A nanobody against a bacterial core-binding domain protein

The surface this nanobody covers runs along a loop near the target's N-terminus and into the helix that follows, with neighboring loops at its edges. It mixes charged side chains with a nonpolar patch of proline, leucine and aromatic rings. The target is a bacterial core-binding (CB) domain-containing protein, possibly just one domain of it. All structures and outcomes here come from computational prediction, with no assay behind them.

Target sequence: MKRFESFLAPLMEEFLTYRESQGYVLKNYKAKLQRFDDYLVENGKDSGLLDSAFFLEMRTNLKMEPVSVNITLSAVRNFFQFLVRRGYYQSNPFEMFHQ

Starting nanobody, numbered sequentially along the chain: QVQLQESGGGLVQPGGSLRLSCAASGTNAGLDNTGWYRQAPGKERELVASISRRGGTVYAESVEGRFTISRDNVKNTLYLQMNSLKPEDTAMYYCRDFDRNSWGQGTQVTVSS

Predicted complex (target, then binder):
Amino acid sequence: MKRFESFLAPLMEEFLTYRESQGYVLKNYKAKLQRFDDYLVENGKDSGLLDSAFFLEMRTNLKMEPVSVNITLSAVRNFFQFLVRRGYYQSNPFEMFHQ
Amino acid sequence: QVQLQESGGGLVQPGGSLRLSCAASGTNAGLDNTGWYRQAPGKERELVASISRRGGTVYAESVEGRFTISRDNVKNTLYLQMNSLKPEDTAMYYCRDFDRNSWGQGTQVTVSS
């Protein structure tokens, strides 16, 4: 089974544990977060704050159908919302794109 | 099965430093995705710092710049160097292995004059 490996890996595990405690099925979220984790590793991101420019670039660089890109970004947005609520991240980089 | 044991807590004055250790033992005791949590009386347990399998770190805003998480792959030990300690850092500190969802029993840190 592939594990999360990026600098956010421990927080991704905590987020999935939280969602399971709320009664959500994890499979879809884990798969979407795995794509994000892979992108972080492949692009050499191993620390720091990820800003809106990073995610706009990621949206362009993900090689998948537009609907799949949007679903992946939605999962990542929810993950960062969780991180901000817990005080692990300063602000949600997706906040100004919420529609 | 992995067992985690914290040590290095104690009483220290504001501005002081402590180094916490979390020793992993048992079958397959290697540490990968791990972190430190703390819980003050009457408060929820919170993540203080994490270190990923690849060595990337994340810190809570309240400790950024003052605390440093690290891991020694030879000793299978997780560390937390805590500098510039404040009374608000007073808590029971726990280590966690995220992959095995295992917790240590905790070590008390008390910062008071």
């Amino acid at each position: 089974m592939k594990r999360f490996e990026s600098f956010l890996a421990p927080l991704m595990e905590e987020f999935l544990t939280y969602r399971e405690s709320q009664g959500y099925v994890l499979k879809n979220y884990k798969a979407k977060l795995q794509r994000f984790d892979d992108y972080l590793v492949e692009n050499g991101k191993d620390s720091g704050l990820l800003d809106s420019a990073f995610f706009l670039e990621m949206r362009t660089n993900l090689k998948m159908e537009p609907v799949s890109v949007n679903i992946t970004l939605s999962a990542v947005r929810n993950f960062f919302q969780f991180l901000v609520r817990r005080g692990y991240y300063q602000s949600n980089p997706f906040e100004m794109f919420h529609q | 099965q992995v067992q985690l044991q914290e040590s290095g807590g104690g009483l220290v004055q504001p501005g002081g430093s402590l180094r916490l250790s979390c020793a992993a033992s048992g079958t397959n005791a290697g540490l990968d995705n791990t972190g430190w949590y703390r819980q003050a009386p009457g408060k929820e347990r919170e993540l203080v710092a994490s270190i990923s399998r690849r060595g990337g770190t994340v810190y809570a805003e309240s400790v950024e710049g003052r605390f440093t998480i690290s891991r020694d792959n030879v000793k299978n030990t997780l560390y937390l160097q805590m500098n510039s300690l404040k009374p608000e850092d007073t808590a029971m500190y726990y280590c966690r292995d995220f992959d095995r969802n295992s917790w240590g029993q905790g070590t008390q840190v008390t910062v008071s004059s």

At the start, the binder's Asp32 and Asp99 form salt bridges with target Arg3, and its Arg53 and Arg54 with target Glu5. Binder Asn33, Ser50, Ser52 and Phe98 surround target Pro10. From the framework, Tyr37 hydrogen-bonds to target Glu14 and Leu47 lies against target Leu11 and Tyr88. Each mutant is built from and compared with the working design, the best one so far.

With threonine in place of Asn33 and tryptophan in place of Tyr59, the predicted outcome for binding is a large loss. In the starting design, Asn33 in CDR1 hydrogen-bonds to the backbone of target Phe4 and rests on Pro10, while Tyr59 in CDR2 only grazes target Tyr88. The mutant has no reliable pose. Threonine may be too short for that hydrogen bond, but either substitution could be responsible.

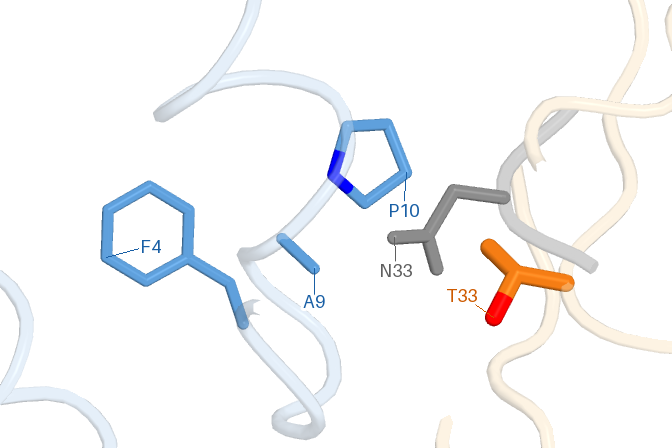
Threonine in place of Asn33 near target Phe4, Ala9 and Pro10, with the old side chain gray, the new one orange and target residues blue. Here and below, any dashes link polar atoms that lie close in one sampled model; only those that persist from model to model count as bonds in the text.

With lysine in place of Arg54, predicted binding goes down. This CDR2 arginine forms a salt bridge with target Glu5 and lies against both Glu5 and Val41. Lysine keeps the charge, yet the mutant cannot be placed with confidence, suggesting that arginine's reach and broad, flat tip also matter.

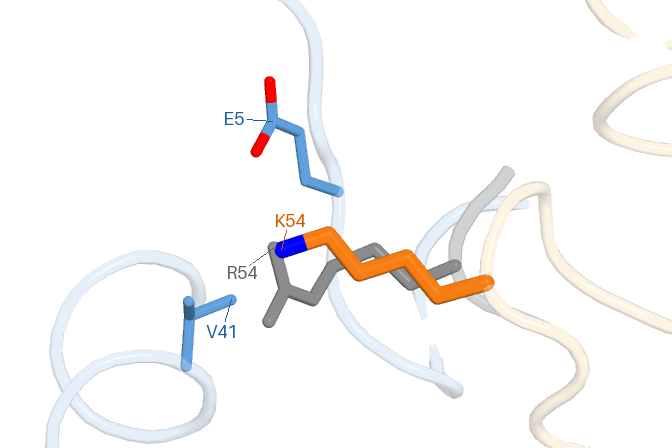
Lysine in place of Arg54, with target Glu5 and Val41.

In this model, glycine in place of Ser52 together with threonine in place of Asp99 appears to leave the binder better at binding the target. Glycine gives up serine's hydrogen bond to the backbone of target Ser6 and most of its packing on Phe7 and Pro10. In CDR3, Asp99 paired with target Arg3 but sat near the like charge of Glu13, whereas Thr99 hydrogen-bonds to Glu13 through both side chain and backbone. Binder Asn33 gains contacts with target Ala9 and Glu13, and binder Leu47 loses a backbone hydrogen bond to Tyr88. Relief of charge repulsion is a plausible cause, though the two substitutions are not separated. Both enter the working design.

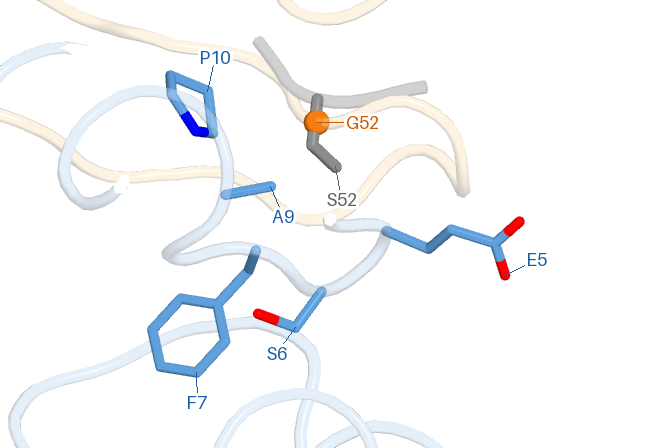
Glycine in place of Ser52, with target Ser6, Phe7 and Pro10.

For alanine in place of Val58, the computed outcome is a large loss of binding. This CDR2 valine packs against target Phe7 and Leu11, and the mutant has no dependable pose. A lone methyl group probably leaves too much of that nonpolar patch uncovered.

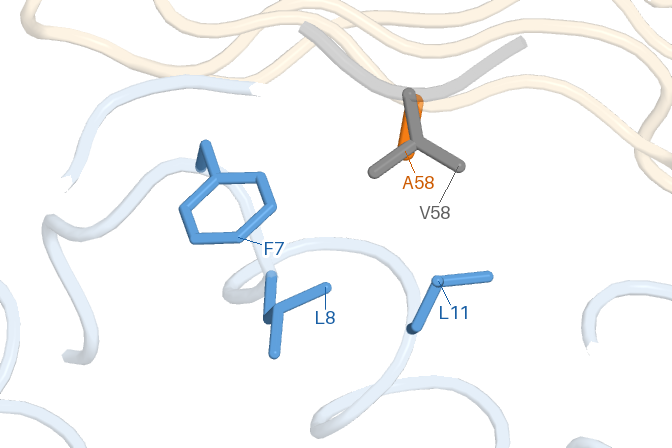
Alanine in place of Val58, with target Phe7, Leu8 and Leu11.

With tyrosine in place of Phe98, predicted binding stays put. Either ring in this CDR3 position lies across target Pro10, Glu13 and Glu14, and the added hydroxyl finds no new partner. The working design keeps phenylalanine.

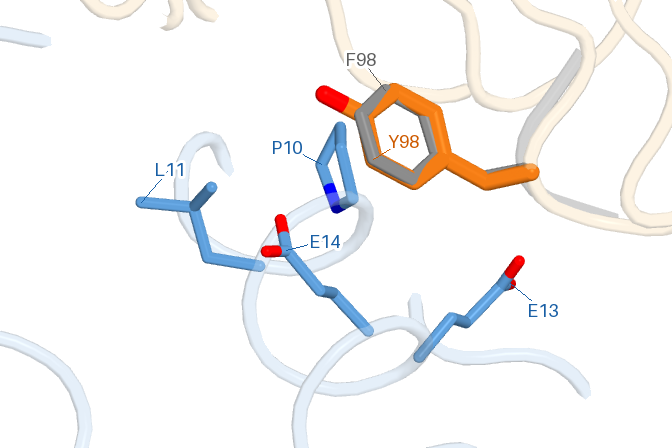
Tyrosine in place of Phe98, with target Pro10, Glu13 and Glu14.

Serine in place of Asn33 and aspartate in place of Thr99 appear, in the model, to make the binder far worse at binding. Both original residues hydrogen-bond to target Glu13, and Asn33 also reaches the backbone of Phe4. No trustworthy pose emerges. Serine may fall short of these partners and aspartate returns a negative charge to the vicinity of Glu13, but their shares of the loss are unknown.

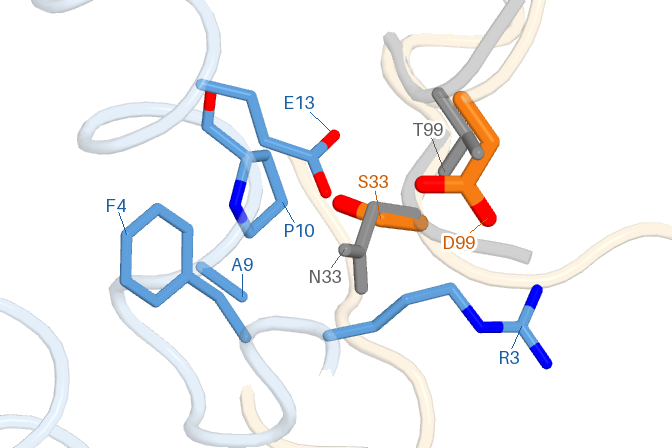
Serine in place of Asn33 and aspartate in place of Thr99, laid onto the earlier pose near target Arg3, Phe4 and Glu13.

The predicted result of glycine in place of Arg96 is a loss. This CDR3 arginine only brushes target Glu14, and glycine makes no steady contact. Binder Asn33 also lets go of target Glu13, as does the backbone of Thr99. Arginine may help indirectly, by supporting the loop or offering positive charge near the acidic helix.

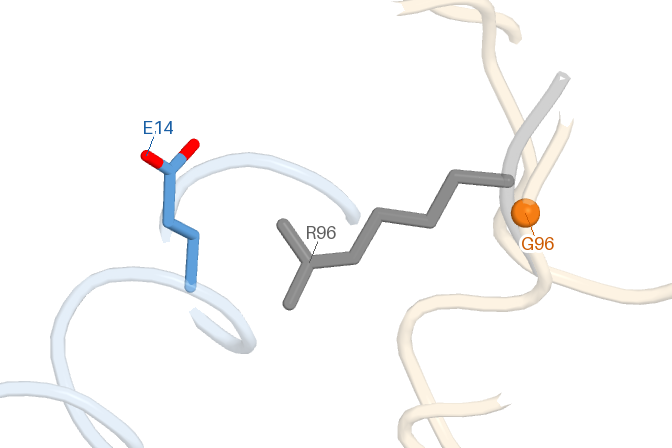
Glycine in place of Arg96, with target Glu14.

With glutamate in place of Thr99, modelled binding drops sharply. Threonine hydrogen-bonds to target Glu13, while the mutant has no reliable pose. Repulsion between the two glutamates is a likely reason, consistent with the design faring better when Asp99 was replaced and worse when it returned, each time alongside another substitution.

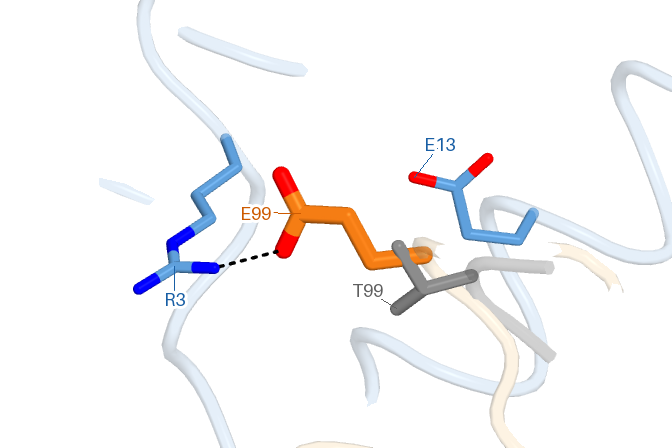
Glutamate in place of Thr99, with target Arg3 and Glu13.

Arginine in place of Gly52 is predicted to leave the binder much worse at binding. Glycine sits in light contact with target Ser6 and Pro10, and with arginine the model cannot settle on a pose. There is probably too little room here for a long, charged side chain.

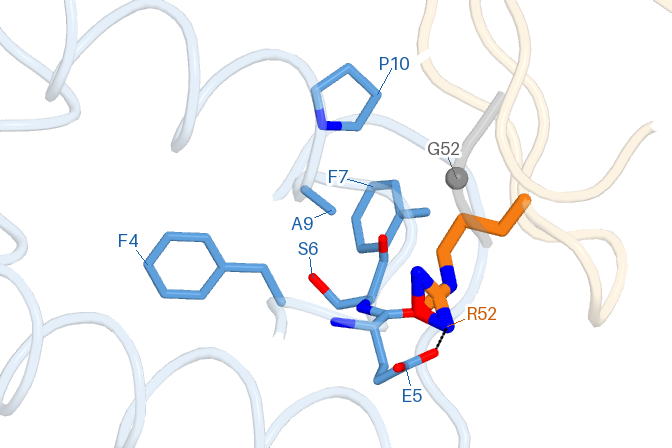
Arginine in place of Gly52, with target Ser6, Phe7 and Pro10.

For isoleucine in place of Thr57, the expected outcome is a loss of binding. In CDR2, Thr57 makes a backbone-to-backbone hydrogen bond with target Asp46, whereas isoleucine only skims Asp46 and Phe7. Binder Asn33 also loses its bond to the target Phe4 backbone. Since isoleucine has the same backbone groups, the larger, nonpolar side chain presumably acts by nudging the loop.

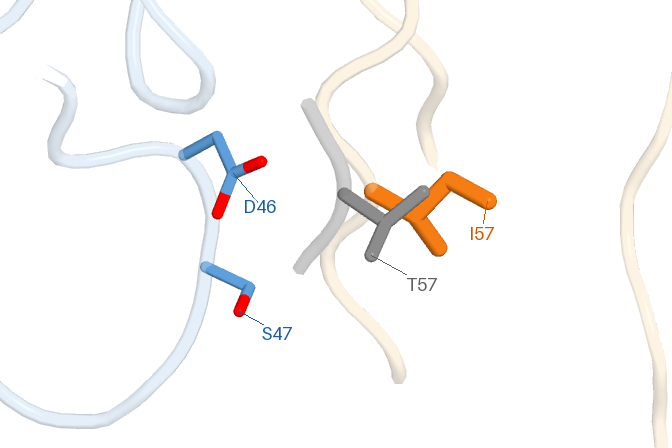
Isoleucine in place of Thr57, with target Asp46 and Ser47.

With isoleucine in place of Asp32 and tryptophan in place of Phe98, computed binding falls steeply. Isoleucine cannot keep the CDR1 salt bridge to target Arg3, and tryptophan may crowd the helix at Pro10, Glu13 and Glu14. The mutant yields no credible pose, and either change might account for that.

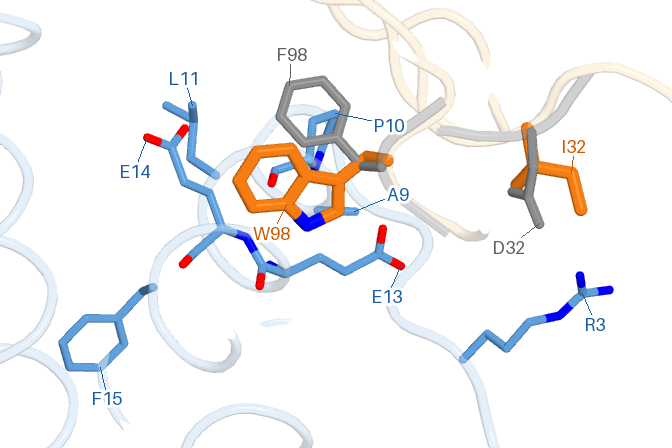
Isoleucine in place of Asp32 and tryptophan in place of Phe98, laid onto the earlier pose near target Arg3, Pro10, Glu13 and Glu14.

In the model, valine in place of Gly52 and glutamate in place of Arg54 leave the binder far worse at binding. Valine adds branched bulk near target Ser6 and Pro10, while glutamate puts a like charge where arginine paired with target Glu5. The pose becomes uncertain. Both positions have already suffered from single substitutions, so both may contribute.

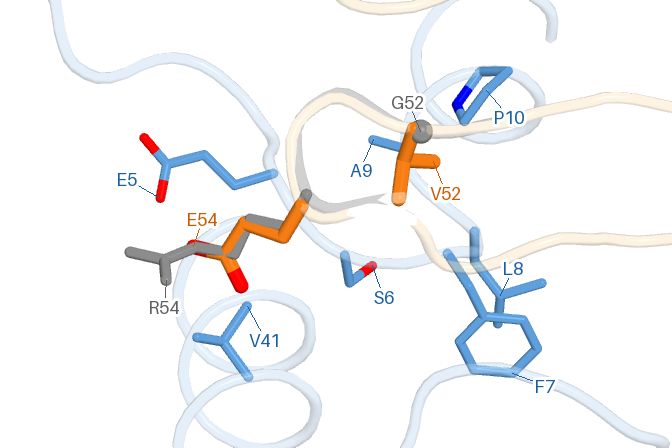
Valine in place of Gly52 and glutamate in place of Arg54, laid onto the earlier pose near target Glu5, Ser6, Pro10 and Val41.

The modelled outcome for methionine in place of Gly56 is a loss. This CDR2 glycine hardly meets target Phe7 and Asp46. Methionine packs against target Phe7, Gly44 and Leu50, but the whole pose shifts. Binder Ser50 gains a hydrogen bond to the Phe7 backbone, while binder Asn33 loses its hold on target Phe4, Ala9 and Pro10. The new packing seems to cost more than it brings.

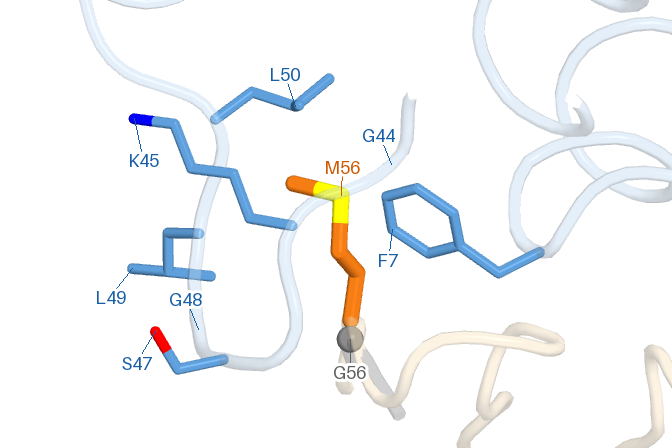
Methionine in place of Gly56 near target Phe7, Gly44 and Leu50, with the old binder laid onto the new pose.

With lysine in place of Ser50, predicted binding goes down a long way. The small CDR2 serine sits against target Pro10, and the mutant finds no convincing pose. Lysine would probably force both bulk and charge into a close, nonpolar contact.

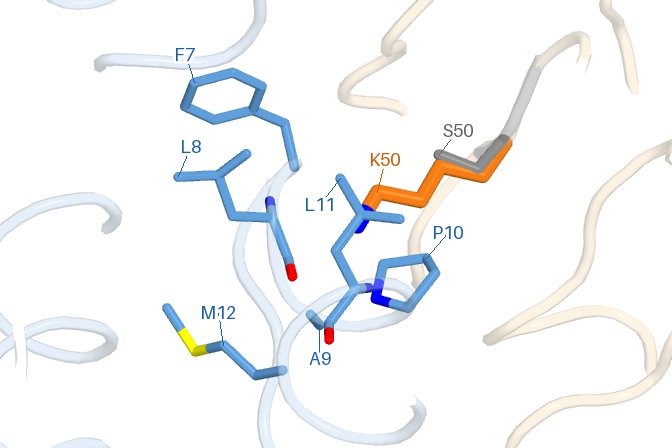
Lysine in place of Ser50, laid onto the earlier pose near target Phe7, Pro10 and Leu11.

Phenylalanine in place of Val58 appears, in this model, to make the binder better at binding. Valine packed on target Phe7 and Leu11, and the ring keeps Leu11 while trading Phe7 for Tyr88. Binder Asn33 and the Thr99 backbone lose their contacts with target Glu13, so the aromatic packing seems to outweigh those losses. Phe58 joins the working design.

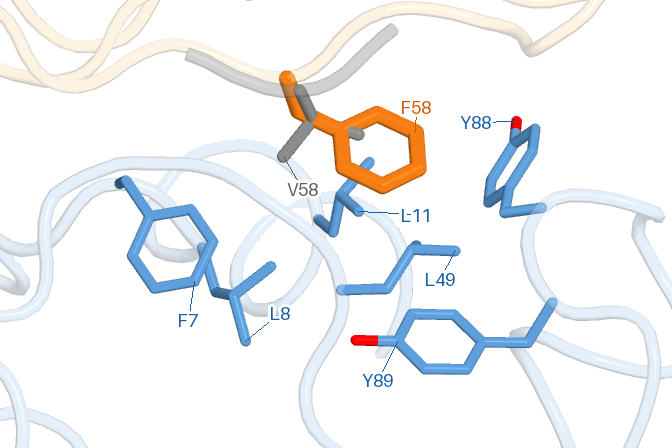
Phenylalanine in place of Val58, with target Phe7, Leu11, Leu49, Tyr88 and Tyr89.

For leucine in place of Arg53 and proline in place of Gly56, the predicted outcome is a large loss. By now Arg53 in CDR2 lies against target Glu5 and near the like charge of Arg3, while Gly56 lightly touches target Phe7 and Asp46. No reliable pose results. Leucine removes a charge beside Glu5 and proline constrains the backbone, and the effects cannot be told apart.

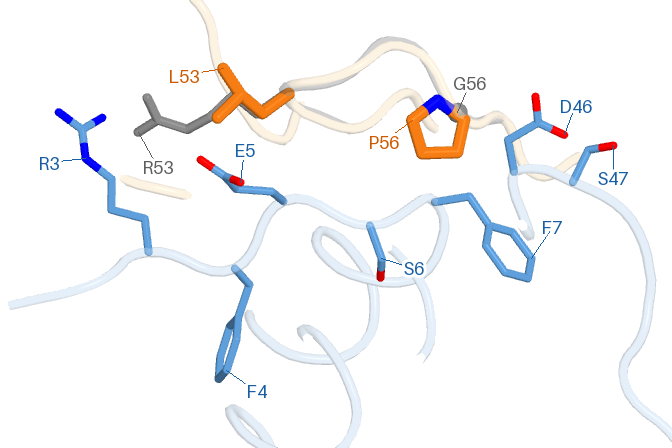
Leucine in place of Arg53 and proline in place of Gly56, laid onto the earlier pose near target Arg3, Glu5, Phe7 and Asp46.

With threonine in place of Phe98, computed binding goes up. Threonine gives up the ring's contact with target Glu14, keeps Pro10 and Glu13, and adds a hydrogen bond to Glu13. Binder Asn33 regains Glu13 while losing Ala9, and binder Tyr37 packs on Glu14. Since tyrosine brought no gain, the benefit likely comes from a hydroxyl on a short side chain, well placed for the carboxylate. Thr98 is carried forward.

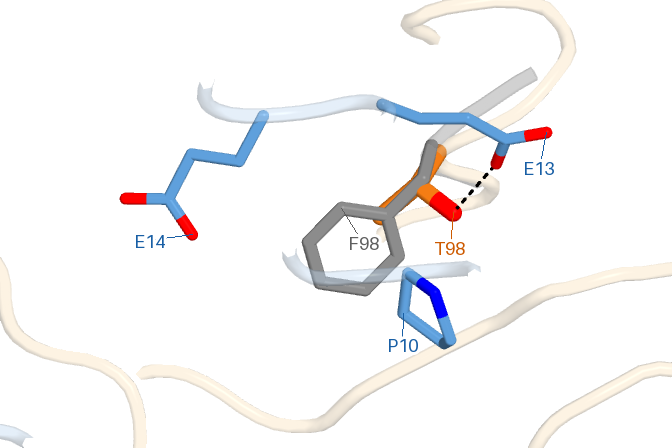
Threonine in place of Phe98, with target Pro10, Glu13 and Glu14.

In this model, alanine in place of Ser50 leaves the binder no better or worse at binding. Both residues rest on target Pro10, and binder Asn33 picks up target Ala9 again. Taken with the lysine mutant, this suggests that small size matters more than the hydroxyl. Serine stays.

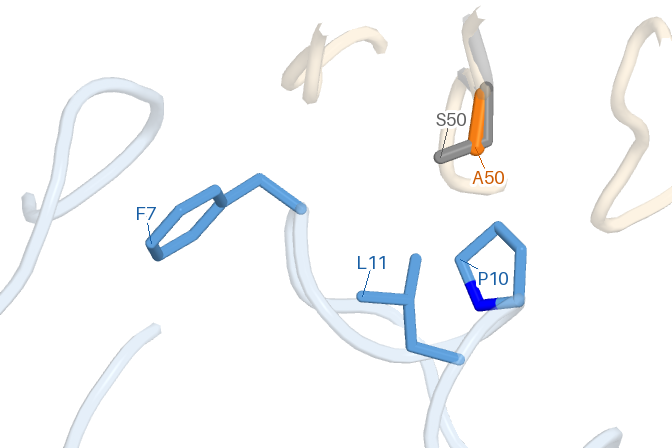
Alanine in place of Ser50, with target Phe7, Pro10 and Leu11.

The predicted outcome for leucine in place of Phe58 is a large loss. In the working design the ring now touches target Leu11, Leu49, Tyr88 and Tyr89. Leucine falls back to Phe7 and Leu11, much like valine, and a new contact between binder Glu61 and target Gln90 does not compensate. Being nonpolar is apparently not enough without the ring's reach.

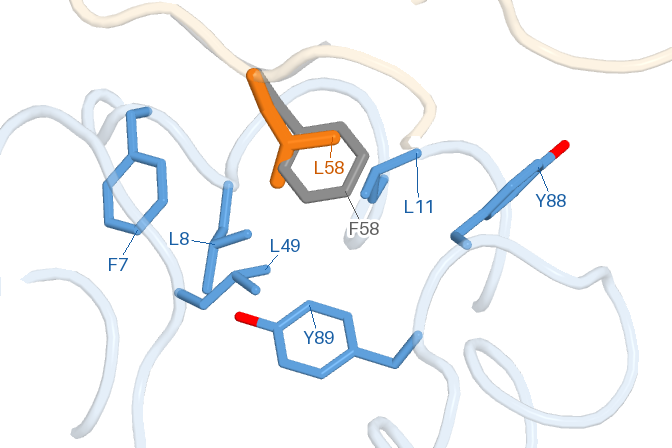
Leucine in place of Phe58, with target Phe7, Leu11, Leu49, Tyr88 and Tyr89.

The best design overall carries glycine in place of Ser52, phenylalanine in place of Val58, threonine in place of Phe98 and threonine in place of Asp99. It is predicted to bind far better than the starting nanobody, and its interface is modelled with confidence.

Final sequence: QVQLQESGGGLVQPGGSLRLSCAASGTNAGLDNTGWYRQAPGKERELVASIGRRGGTFYAESVEGRFTISRDNVKNTLYLQMNSLKPEDTAMYYCRDTTRNSWGQGTQVTVSS

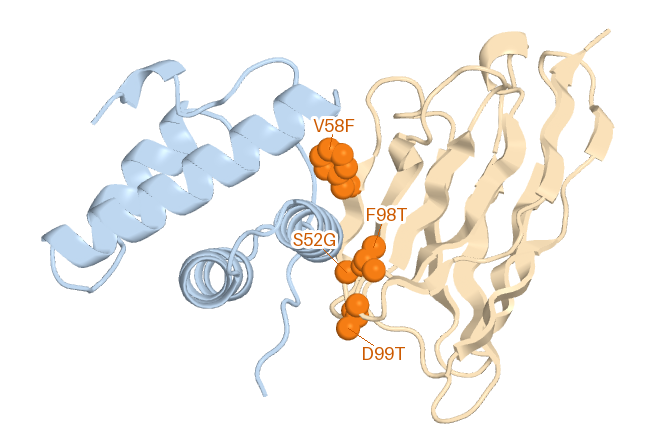
The final complex, with the target pale blue, the binder pale orange and the side chains that differ from the start as orange spheres.

The predictions favor an aromatic ring at binder position 58, spanning target Leu11, Leu49, Tyr88 and Tyr89, and small, neutral hydrogen-bond donors at 98 and 99, facing target Glu13. They favor arginine at 54 for target Glu5, small residues at 50 and 52 beside target Pro10, and keeping Gly56, Thr57 and Arg96. Binder Asp32 and Asn33 hold target Arg3, Phe4 and Glu13 and look worth retaining, although they were changed only in double mutants. The framework contacts from Tyr37, Leu47 and Glu61 to target Glu14, Leu11, Tyr88 and Gln90 remain untested. The predictions argue against negative charge at binder position 99, bulky side chains at 50, 52 or 56, and a smaller aliphatic residue where the ring at 58 sits.